Exploring a minibinder's interface with a flavodoxin domain-containing protein

The starting design is a three-helix minibinder of 66 residues, set against a flavodoxin domain-containing protein from Eubacteriales. All structures and binding effects here are computed predictions, and none comes from an experiment.

Target sequence: MKINAIVYTSNTGYTAQYAKMLGENTGLPVYTLAEAKGKLAGGDGIVYLGWLMAGMVKDYKKAAKRYNITAVCSVGMNPTGTQTQEVRNSNKIPENVPVFTLQGGYDYDRLRGINKFLMSIVSKILIKKISDNPNKTESDKEILDMLINGGSLVREENLAAVTDWLKKNGICNKP

Starting design: QSLRELFGDIADALQNGEDDYTEIAELIRRFLKLALDDEKEAEALISIVEKAAEEQQEKLAEEASQ

The predicted pose of the binder on its target:
């Protein structure tokens, strides 16, 4: 299997952060989907990263029409490694293509208007339910901190499964 | 579907500019029903959310026709 590049789409910056880390770890070139048109040939093998929107990976279908997608990474608010089968099913990703779900972040203060209003309703309820649980797991504590304080949860260790898979498939361009 | 999975779907949709507010309202309705024991409290909040979502959906449709 030949992997020519890491290709991503990003609105929040979290997907871009993961793409750049992956490029540094592997030596593969990193392009946005737009940049890739001038850098890659049609049918070239790529690792594709996109942010989640209700289970859909942004621009996945567009990328799949142009390139041979060898692995898919989604970036969303939920913990790394969760929702993998839901993402596969929603995007109709072939069973031979691995799907990796990566946790990005939560930033309530960037929301505006109706979106901020709607988010405030659900976030207050979730904060209270987790806060009131006397048997919090470490995952519960991380989510609660994110809900209260916000920010990035982008971490290099969240890429471990992706880099492991790349190593098993011969990390194509790293000298 | 867990409460935290619903929350994540809502957060992703709202943070990334999802414009299908019918879908957003449905996710929030499921969240509220799962999260709140008091059925009257849940239905009151659902009514508020659905009205806001309908108004926003109509606004977006009007803008698209211009």
């Amino acid at each position: 299997m030949k992997i020519n590049a890491i290709v991503y789409t990003s609105n929040t910056g979290y997907t871009a952060q993961y793409a750049k880390m992956l490029g540094e770890n592997t030596g593969l070139p990193v392009y946005t989907l737009a940049e890739a048109k001038g850098k890659l040939a049609g049918g070239d093998g790529i690792v594709y990263l996109g942010w989640l929107m209700a289970g859909m990976v942004k621009d996945y279908k567009k990328a799949a029409k142009r390139y041979n997608i060898t692995a898919v990474c989604s970036v969303g608010m939920n913990p790394t490694g969760t929702q993998t089968q839901e993402v596969r099913n929603s995007n109709k990703i072939p069973e031979n293509v691995p799907v990796f779900t990566l946790q990005g972040g939560y930033d309530y203060d960037r929301l505006r208007g109706i979106n901020k209003f709607l988010m405030s309703i659900v976030s207050k309820i979730l904060i209270k339910k987790i806060s009131d649980n006397p048997n919090k797991t470490e995952s519960d504590k991380e989510i609660l901190d994110m809900l209260i304080n916000g920010g990035s949860l982008v971490r290099e260790e969240n890429l471990a499964a992706v880099t492991d898979w790349l190593k098993k498939n011969g990390i194509c361009n790293k000298p | 579907q867990s409460l935290r999975e619903l929350f994540g779907d809502i957060a992703d949709a709202l943070q990334n500019g999802e414009d299908d507010y019918t879908e957003i309202a449905e996710l929030i309705r499921r969240f509220l029903k799962l999260a709140l024991d008091d059925e009257k409290e849940a239905e009151a909040l659902i009514s508020i959310v659905e009205k806001a979502a309908e108004e926003q959906q109509e606004k977006l449709a009007e803008e698209a026709s211009q």

The binder's first helix lays F7, I10, A11 and L14 against a largely hydrophobic surface that includes the target's Y106, L118, M119 and V122. Its polar residues reach the surrounding rim, where binder R4 forms a salt bridge with target D140. The second helix brings Y21, I28 and F31 to the target helix running from I114 to K129, and the third adds I48, V49 and Q56. Each mutant below is made from, and compared with, the best design so far, called the incumbent.

Does predicted binding go up, go down or stay flat with I48L? It stays flat. Position 48, in the binder's third helix, rests against target F117 whether it holds isoleucine or leucine. The two side chains are equal in size and similarly hydrophobic, so this contact seems indifferent to where the branch falls. The starting design remains the incumbent.

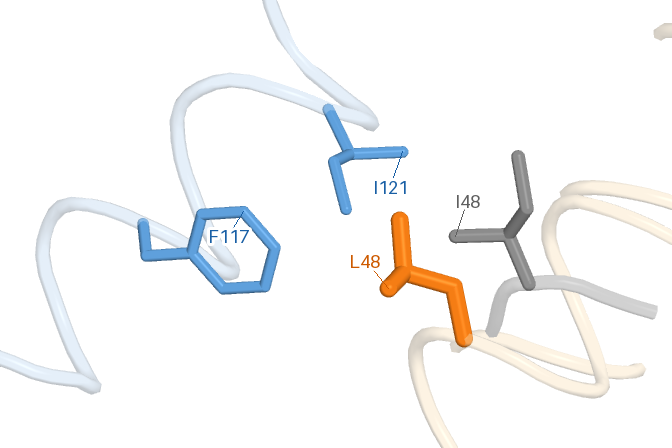
Binder substitution I48L near target F117 and I121, with the old side chain gray, the new one orange and target residues blue, as in all the close-ups. Here and below, any dashes link polar atoms that lie close in one sampled model; the text goes by what most predictions agree on, which may be fewer bonds.

Is D9N+L45A positive, negative or null for predicted affinity? Positive, most likely. In the binder's first helix, N9 keeps the hydrogen bond that D9 makes to target Q83 while shedding a negative charge, which may help near the target's acidic E86. In the third helix, L45 only grazes target I125, and alanine makes no lasting contact. Binder A11 also gains packing against target M77. Neither substitution is tested alone, so the credit belongs to the pair, and this mutant becomes the incumbent.

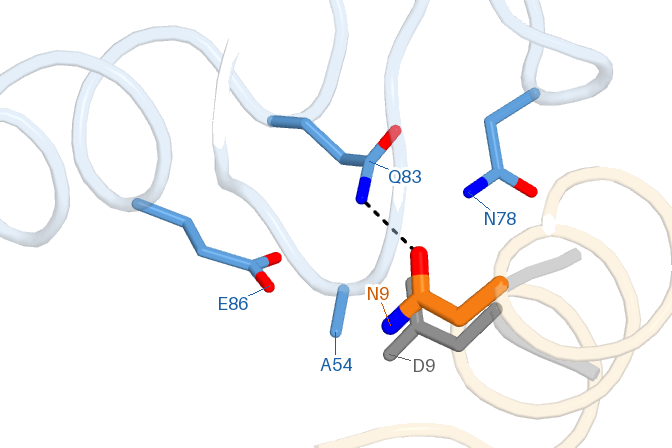
Binder substitution D9N with target A54, N78, Q83 and E86.

Does F7Y+Q15N reduce the binder's modelled affinity? Yes, affinity seems to decrease. Binder F7 sits among seven target residues, mostly hydrophobic. Tyrosine adds a hydrogen bond to target S123 but loses touch with M77 and Y106. Further along the first helix, Q15 hydrogen-bonds to the backbone of target G105 and D107 and leans on Y106, whereas asparagine, one carbon shorter, only skims that region. Either a hydroxyl in a greasy pocket or the shortened reach could be responsible. Both substitutions are dropped.

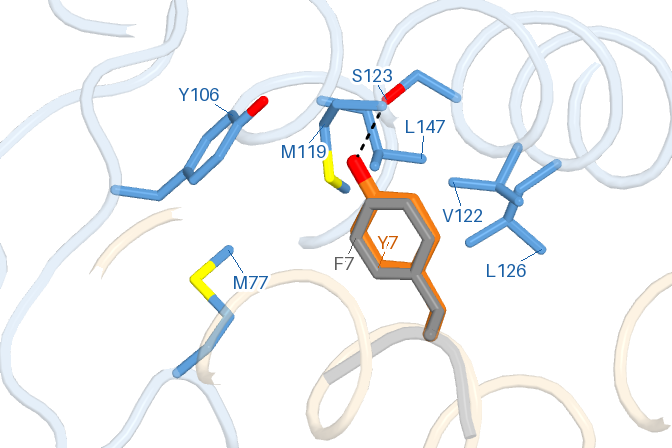
Binder substitution F7Y with target M77, Y106, M119, V122, S123, L126 and L147.

Would N16R+L27E bind more weakly than the incumbent, or more strongly? More weakly, the prediction says. Binder N16, at the end of the first helix, lies against target W51 and hydrogen-bonds to N11 and the backbone of L52. Arginine keeps the W51 and L52 contacts and adds M53 and the V75 backbone, but gives up N11. In the second helix, L27E removes a faint touch on target A54. The added contacts do not explain the decline, though placing two new charges near the interface may carry a cost. The incumbent stands.

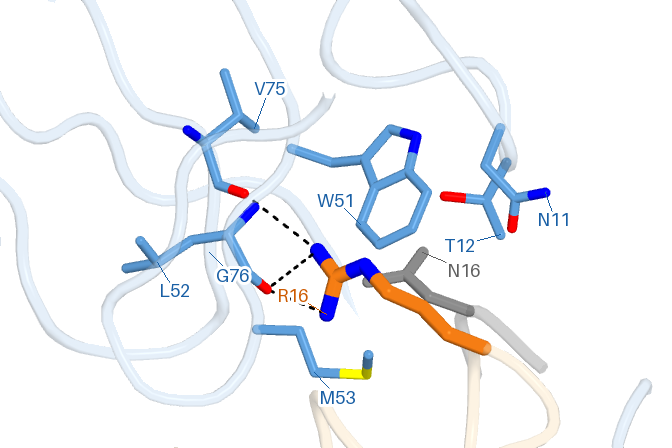
Binder substitution N16R with target N11, T12, W51, L52, M53, V75 and G76.

Might L3I be expected to bind more poorly? No, binding should be similar. Near the start of the binder's first helix, L3 touches target L126 and K129, and isoleucine retains only K129. The L126 contact from this position therefore appears to contribute little. The incumbent keeps its leucine.

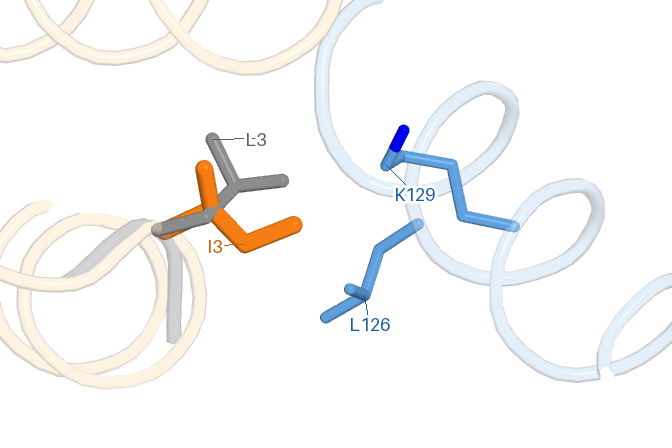
Binder substitution L3I with target L126 and K129.

Would Q15M+L32I compromise the binder's predicted hold on the target? Yes, it likely would. Methionine at binder position 15 lies against target Y106, D107 and L111, but it cannot replace glutamine's hydrogen bonds to the G105 and D107 backbone. Position 32, in the second helix, only brushes target I125 with either side chain. Both mutants that replace Q15 lose those bonds and fare worse, which suggests that the amide and its reach matter, although each carries a second substitution. Neither change is kept.

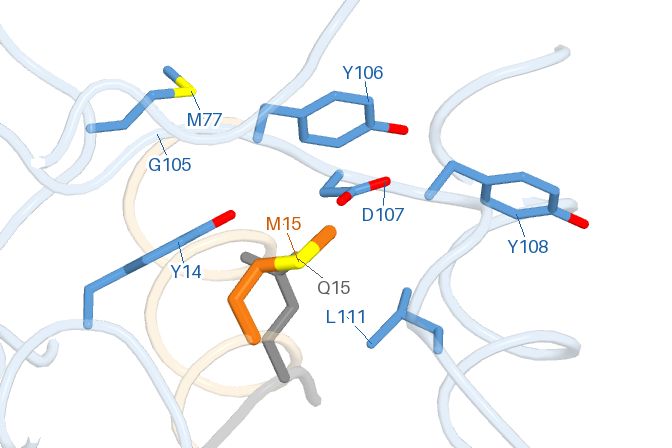
Binder substitution Q15M with target Y14, M77, G105, Y106, D107, Y108 and L111.

Which way does G17I+E23P move predicted binding: up, down or flat? Flat. In the loop after the binder's first helix, G17 is in marginal contact with target N11, and isoleucine is just as marginal against M53 and N115. Position 23, early in the second helix, grazes target A54 before and after. Proline is often tolerated near the start of a helix, and neither new side chain engages the target firmly, which may explain the indifference. The incumbent is unchanged.

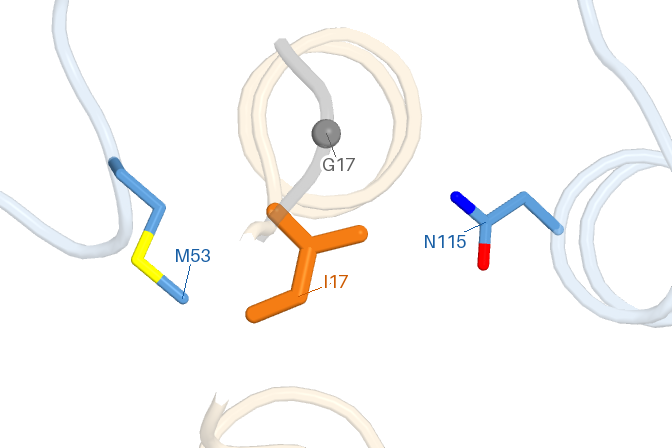
Binder substitution G17I with target M53 and N115.

How does A13D rate for predicted affinity: positive, negative or null? Positive, most likely. Alanine at this position in the binder's first helix hardly reaches target M53, while aspartate hydrogen-bonds to the backbone of A54. A short carboxylate is a good acceptor for an exposed backbone NH in a loop, so the new bond is a plausible source of the gain. Binder N16 also gains a hydrogen bond to target N11, while F7 slips off target Y106. A13D joins the incumbent.

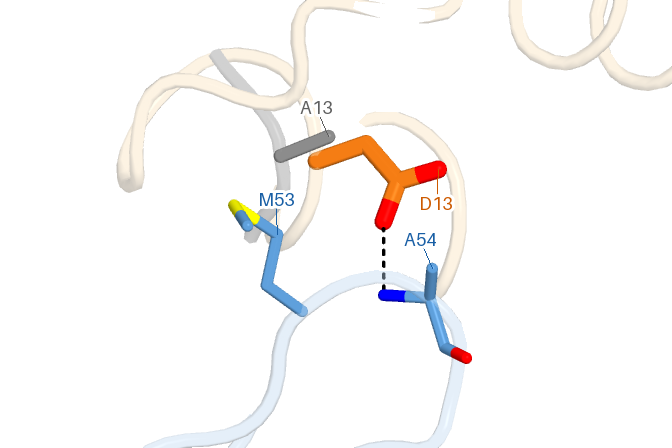
Binder substitution A13D with target M53 and A54.

Does E18S+E23R lower the computed affinity? No, affinity seems to increase. In the binder's loop, S18 lies against target M53 just as glutamate does. E23 has no stable contact in the incumbent, but R23 settles against target A54, and binder F7 recovers target Y106. The pair also removes two negative charges and adds a positive one, which might ease repulsion around the binder's newly acquired D13. The two effects cannot be separated, and both substitutions are carried forward.

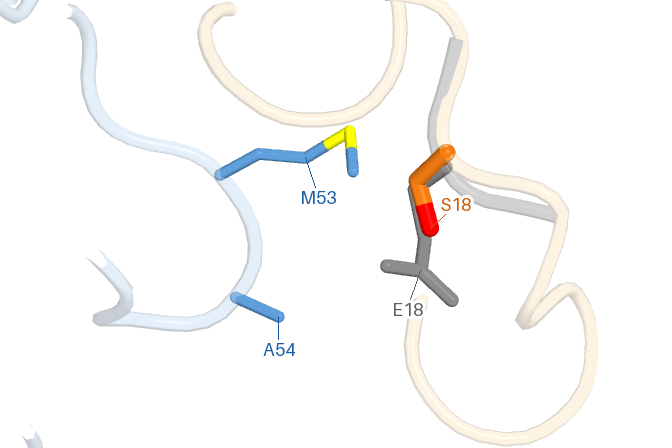
Binder substitution E18S with target M53 and A54.

Is R4M+D13N predicted to bind more weakly or more strongly than the incumbent? More weakly, most likely. Methionine at binder position 4 keeps arginine's packing on target I143 and adds L126, but forfeits the salt bridge to D140. Binder N13 loses the hydrogen bond to the target's A54 backbone, despite having nearly the shape of aspartate. Since introducing D13 alone helps, losing its bond is a reasonable suspect, though the salt bridge may contribute too. The incumbent retains R4 and D13.

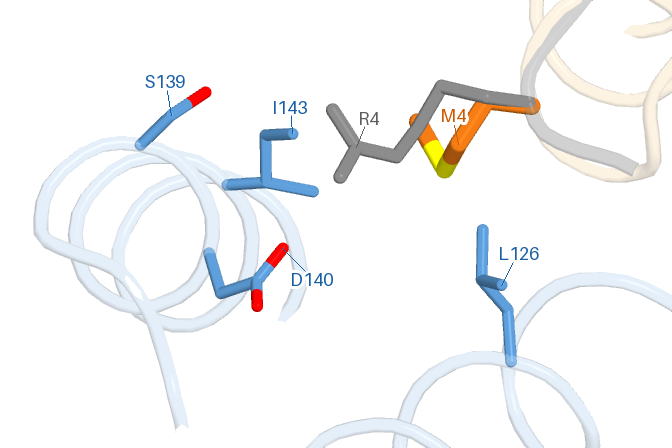
Binder substitution R4M with target L126, S139, D140 and I143.

Might poorer binding be expected from Y21Q+F31V? Yes, much poorer binding is expected. Both positions are in the binder's second helix. Y21 covers target I114 and L118 and hydrogen-bonds to N115, while glutamine makes only glancing contact with all three. F31 covers target V122 and I125, while the smaller valine touches L126 instead. The first helix is affected too, with binder R4 trading target D140 for E142. Removing both rings probably uncovers too much of the target's hydrophobic helix, and the mutant is set aside.

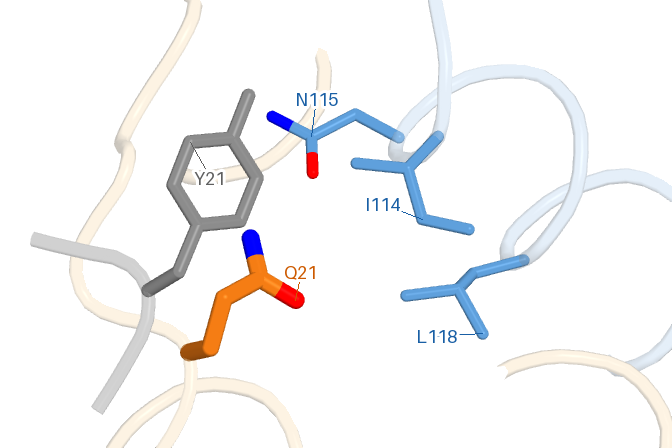
Binder substitution Y21Q with target I114, N115 and L118.

Is I28W likely to compromise the hold on the target? Yes, the predicted hold loosens severely. I28, in the middle of the binder's second helix, fits against target L118 and V122. Tryptophan keeps both and adds I121, yet binder F7 loses target S123, and the backbone of binder A35 loses its hydrogen bond to target K129. The bulky ring may wedge the two surfaces apart, so an extra contact need not mean a better fit. I28 stays.

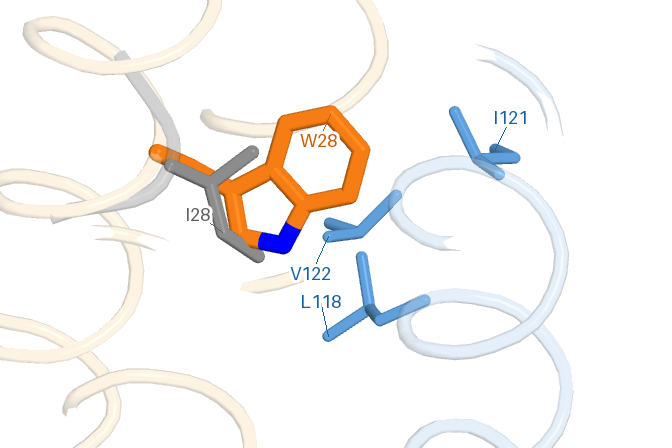
Binder substitution I28W with target L118, I121 and V122.

With F31L, is predicted binding up, down or flat? Flat. Leucine keeps the binder's contact with target V122 and exchanges I125 for L126, while neighbouring binder L32 takes over I125. An aromatic ring thus seems unnecessary here, which hints that the earlier Y21Q+F31V loss arises from Y21Q, from valine's small size, or from both. Binder R4 also loses its salt bridge to target D140 with no net penalty. The incumbent keeps F31.

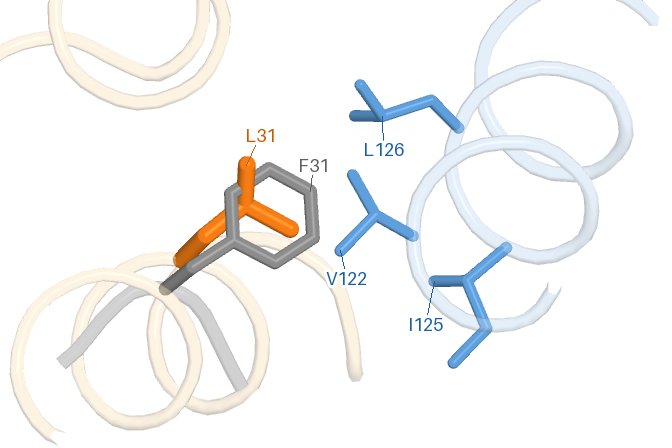
Binder substitution F31L with target V122, I125 and L126.

Does Q57E count as positive, negative or null for modelled affinity? Null, most likely. This position in the binder's third helix makes no sustained contact with the target as either glutamine or glutamate, so the added charge has no evident partner to attract or repel. The substitution is not adopted.

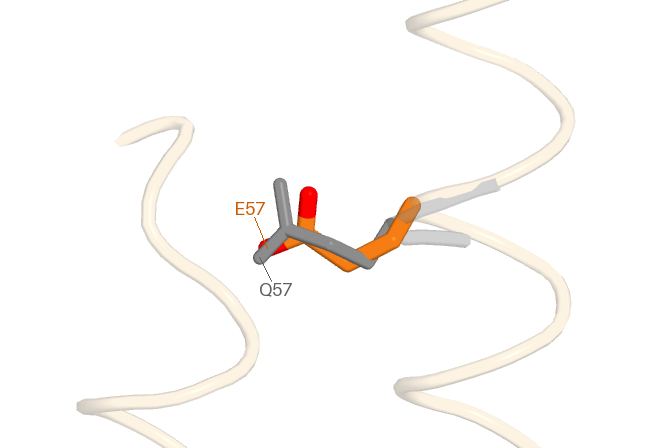
Binder substitution Q57E, with no target residue close enough to be drawn.

Does L3F+D12I cost the binder any predicted affinity? No, affinity seems steady. Phenylalanine at binder position 3 touches the same target residues as leucine, L126 and K129. At position 12, also in the first helix, isoleucine keeps aspartate's packing against target L52 and G76 but loses the hydrogen bond to the M77 backbone. That bond may be dispensable, or new contacts, such as one from the binder's E5 backbone to target N78, may offset its loss. The incumbent remains.

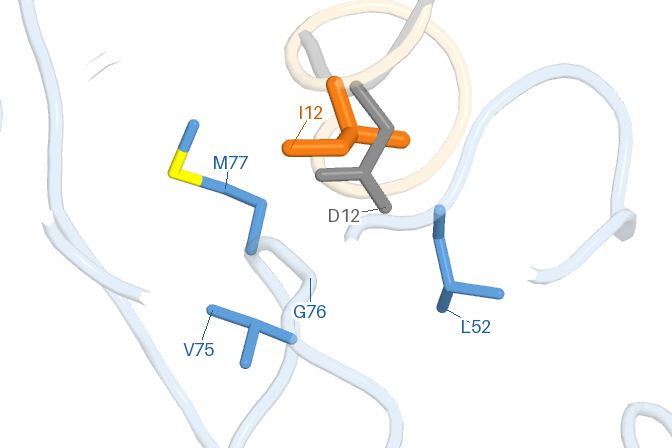
Binder substitution D12I with target L52, V75, G76 and M77.

The best design overall carries D9N+A13D+E18S+E23R+L45A. It is predicted to bind far better than the starting design, and its interface is modelled with confidence.

Final design: QSLRELFGNIADDLQNGSDDYTRIAELIRRFLKLALDDEKEAEAAISIVEKAAEEQQEKLAEEASQ

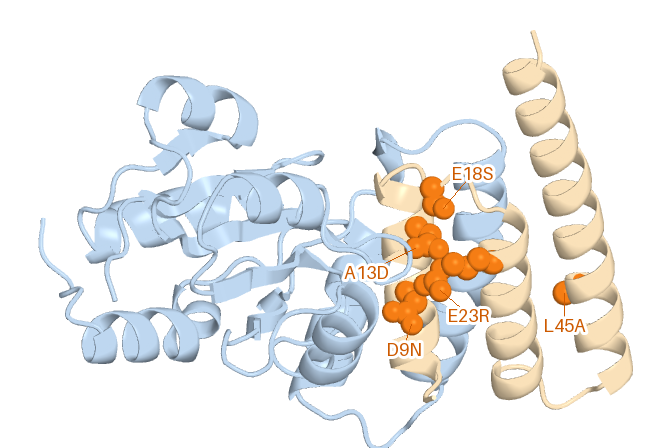
The whole final complex, with the target pale blue, the binder pale orange and the side chains that differ from the start as orange spheres.

The predictions favor a binder that covers the target's hydrophobic helix, from I114 to L126, with closely fitted side chains. In the binder, that means F7 and L14 on the first helix, and Y21, a compact I28 and phenylalanine or leucine at 31 on the second. Tryptophan at 28 and shrinking 21 and 31 together are the changes most to avoid, and tyrosine at 7 is suspect.

Around that core, the predictions favor polar binder side chains that reach the target's loop backbones: aspartate at 13 for A54, glutamine at 15 for G105 and D107, and asparagine at 16 for L52. The support for D13 is direct, while that for Q15 and N16 comes from paired substitutions. N9 with A45, and S18 with R23, are likewise favored as pairs. Binder R4 is reasonable to keep, though its salt bridge appears replaceable. Binder positions 3, 12, 17, 48 and 57 tolerate the substitutions tried, with no predicted gain.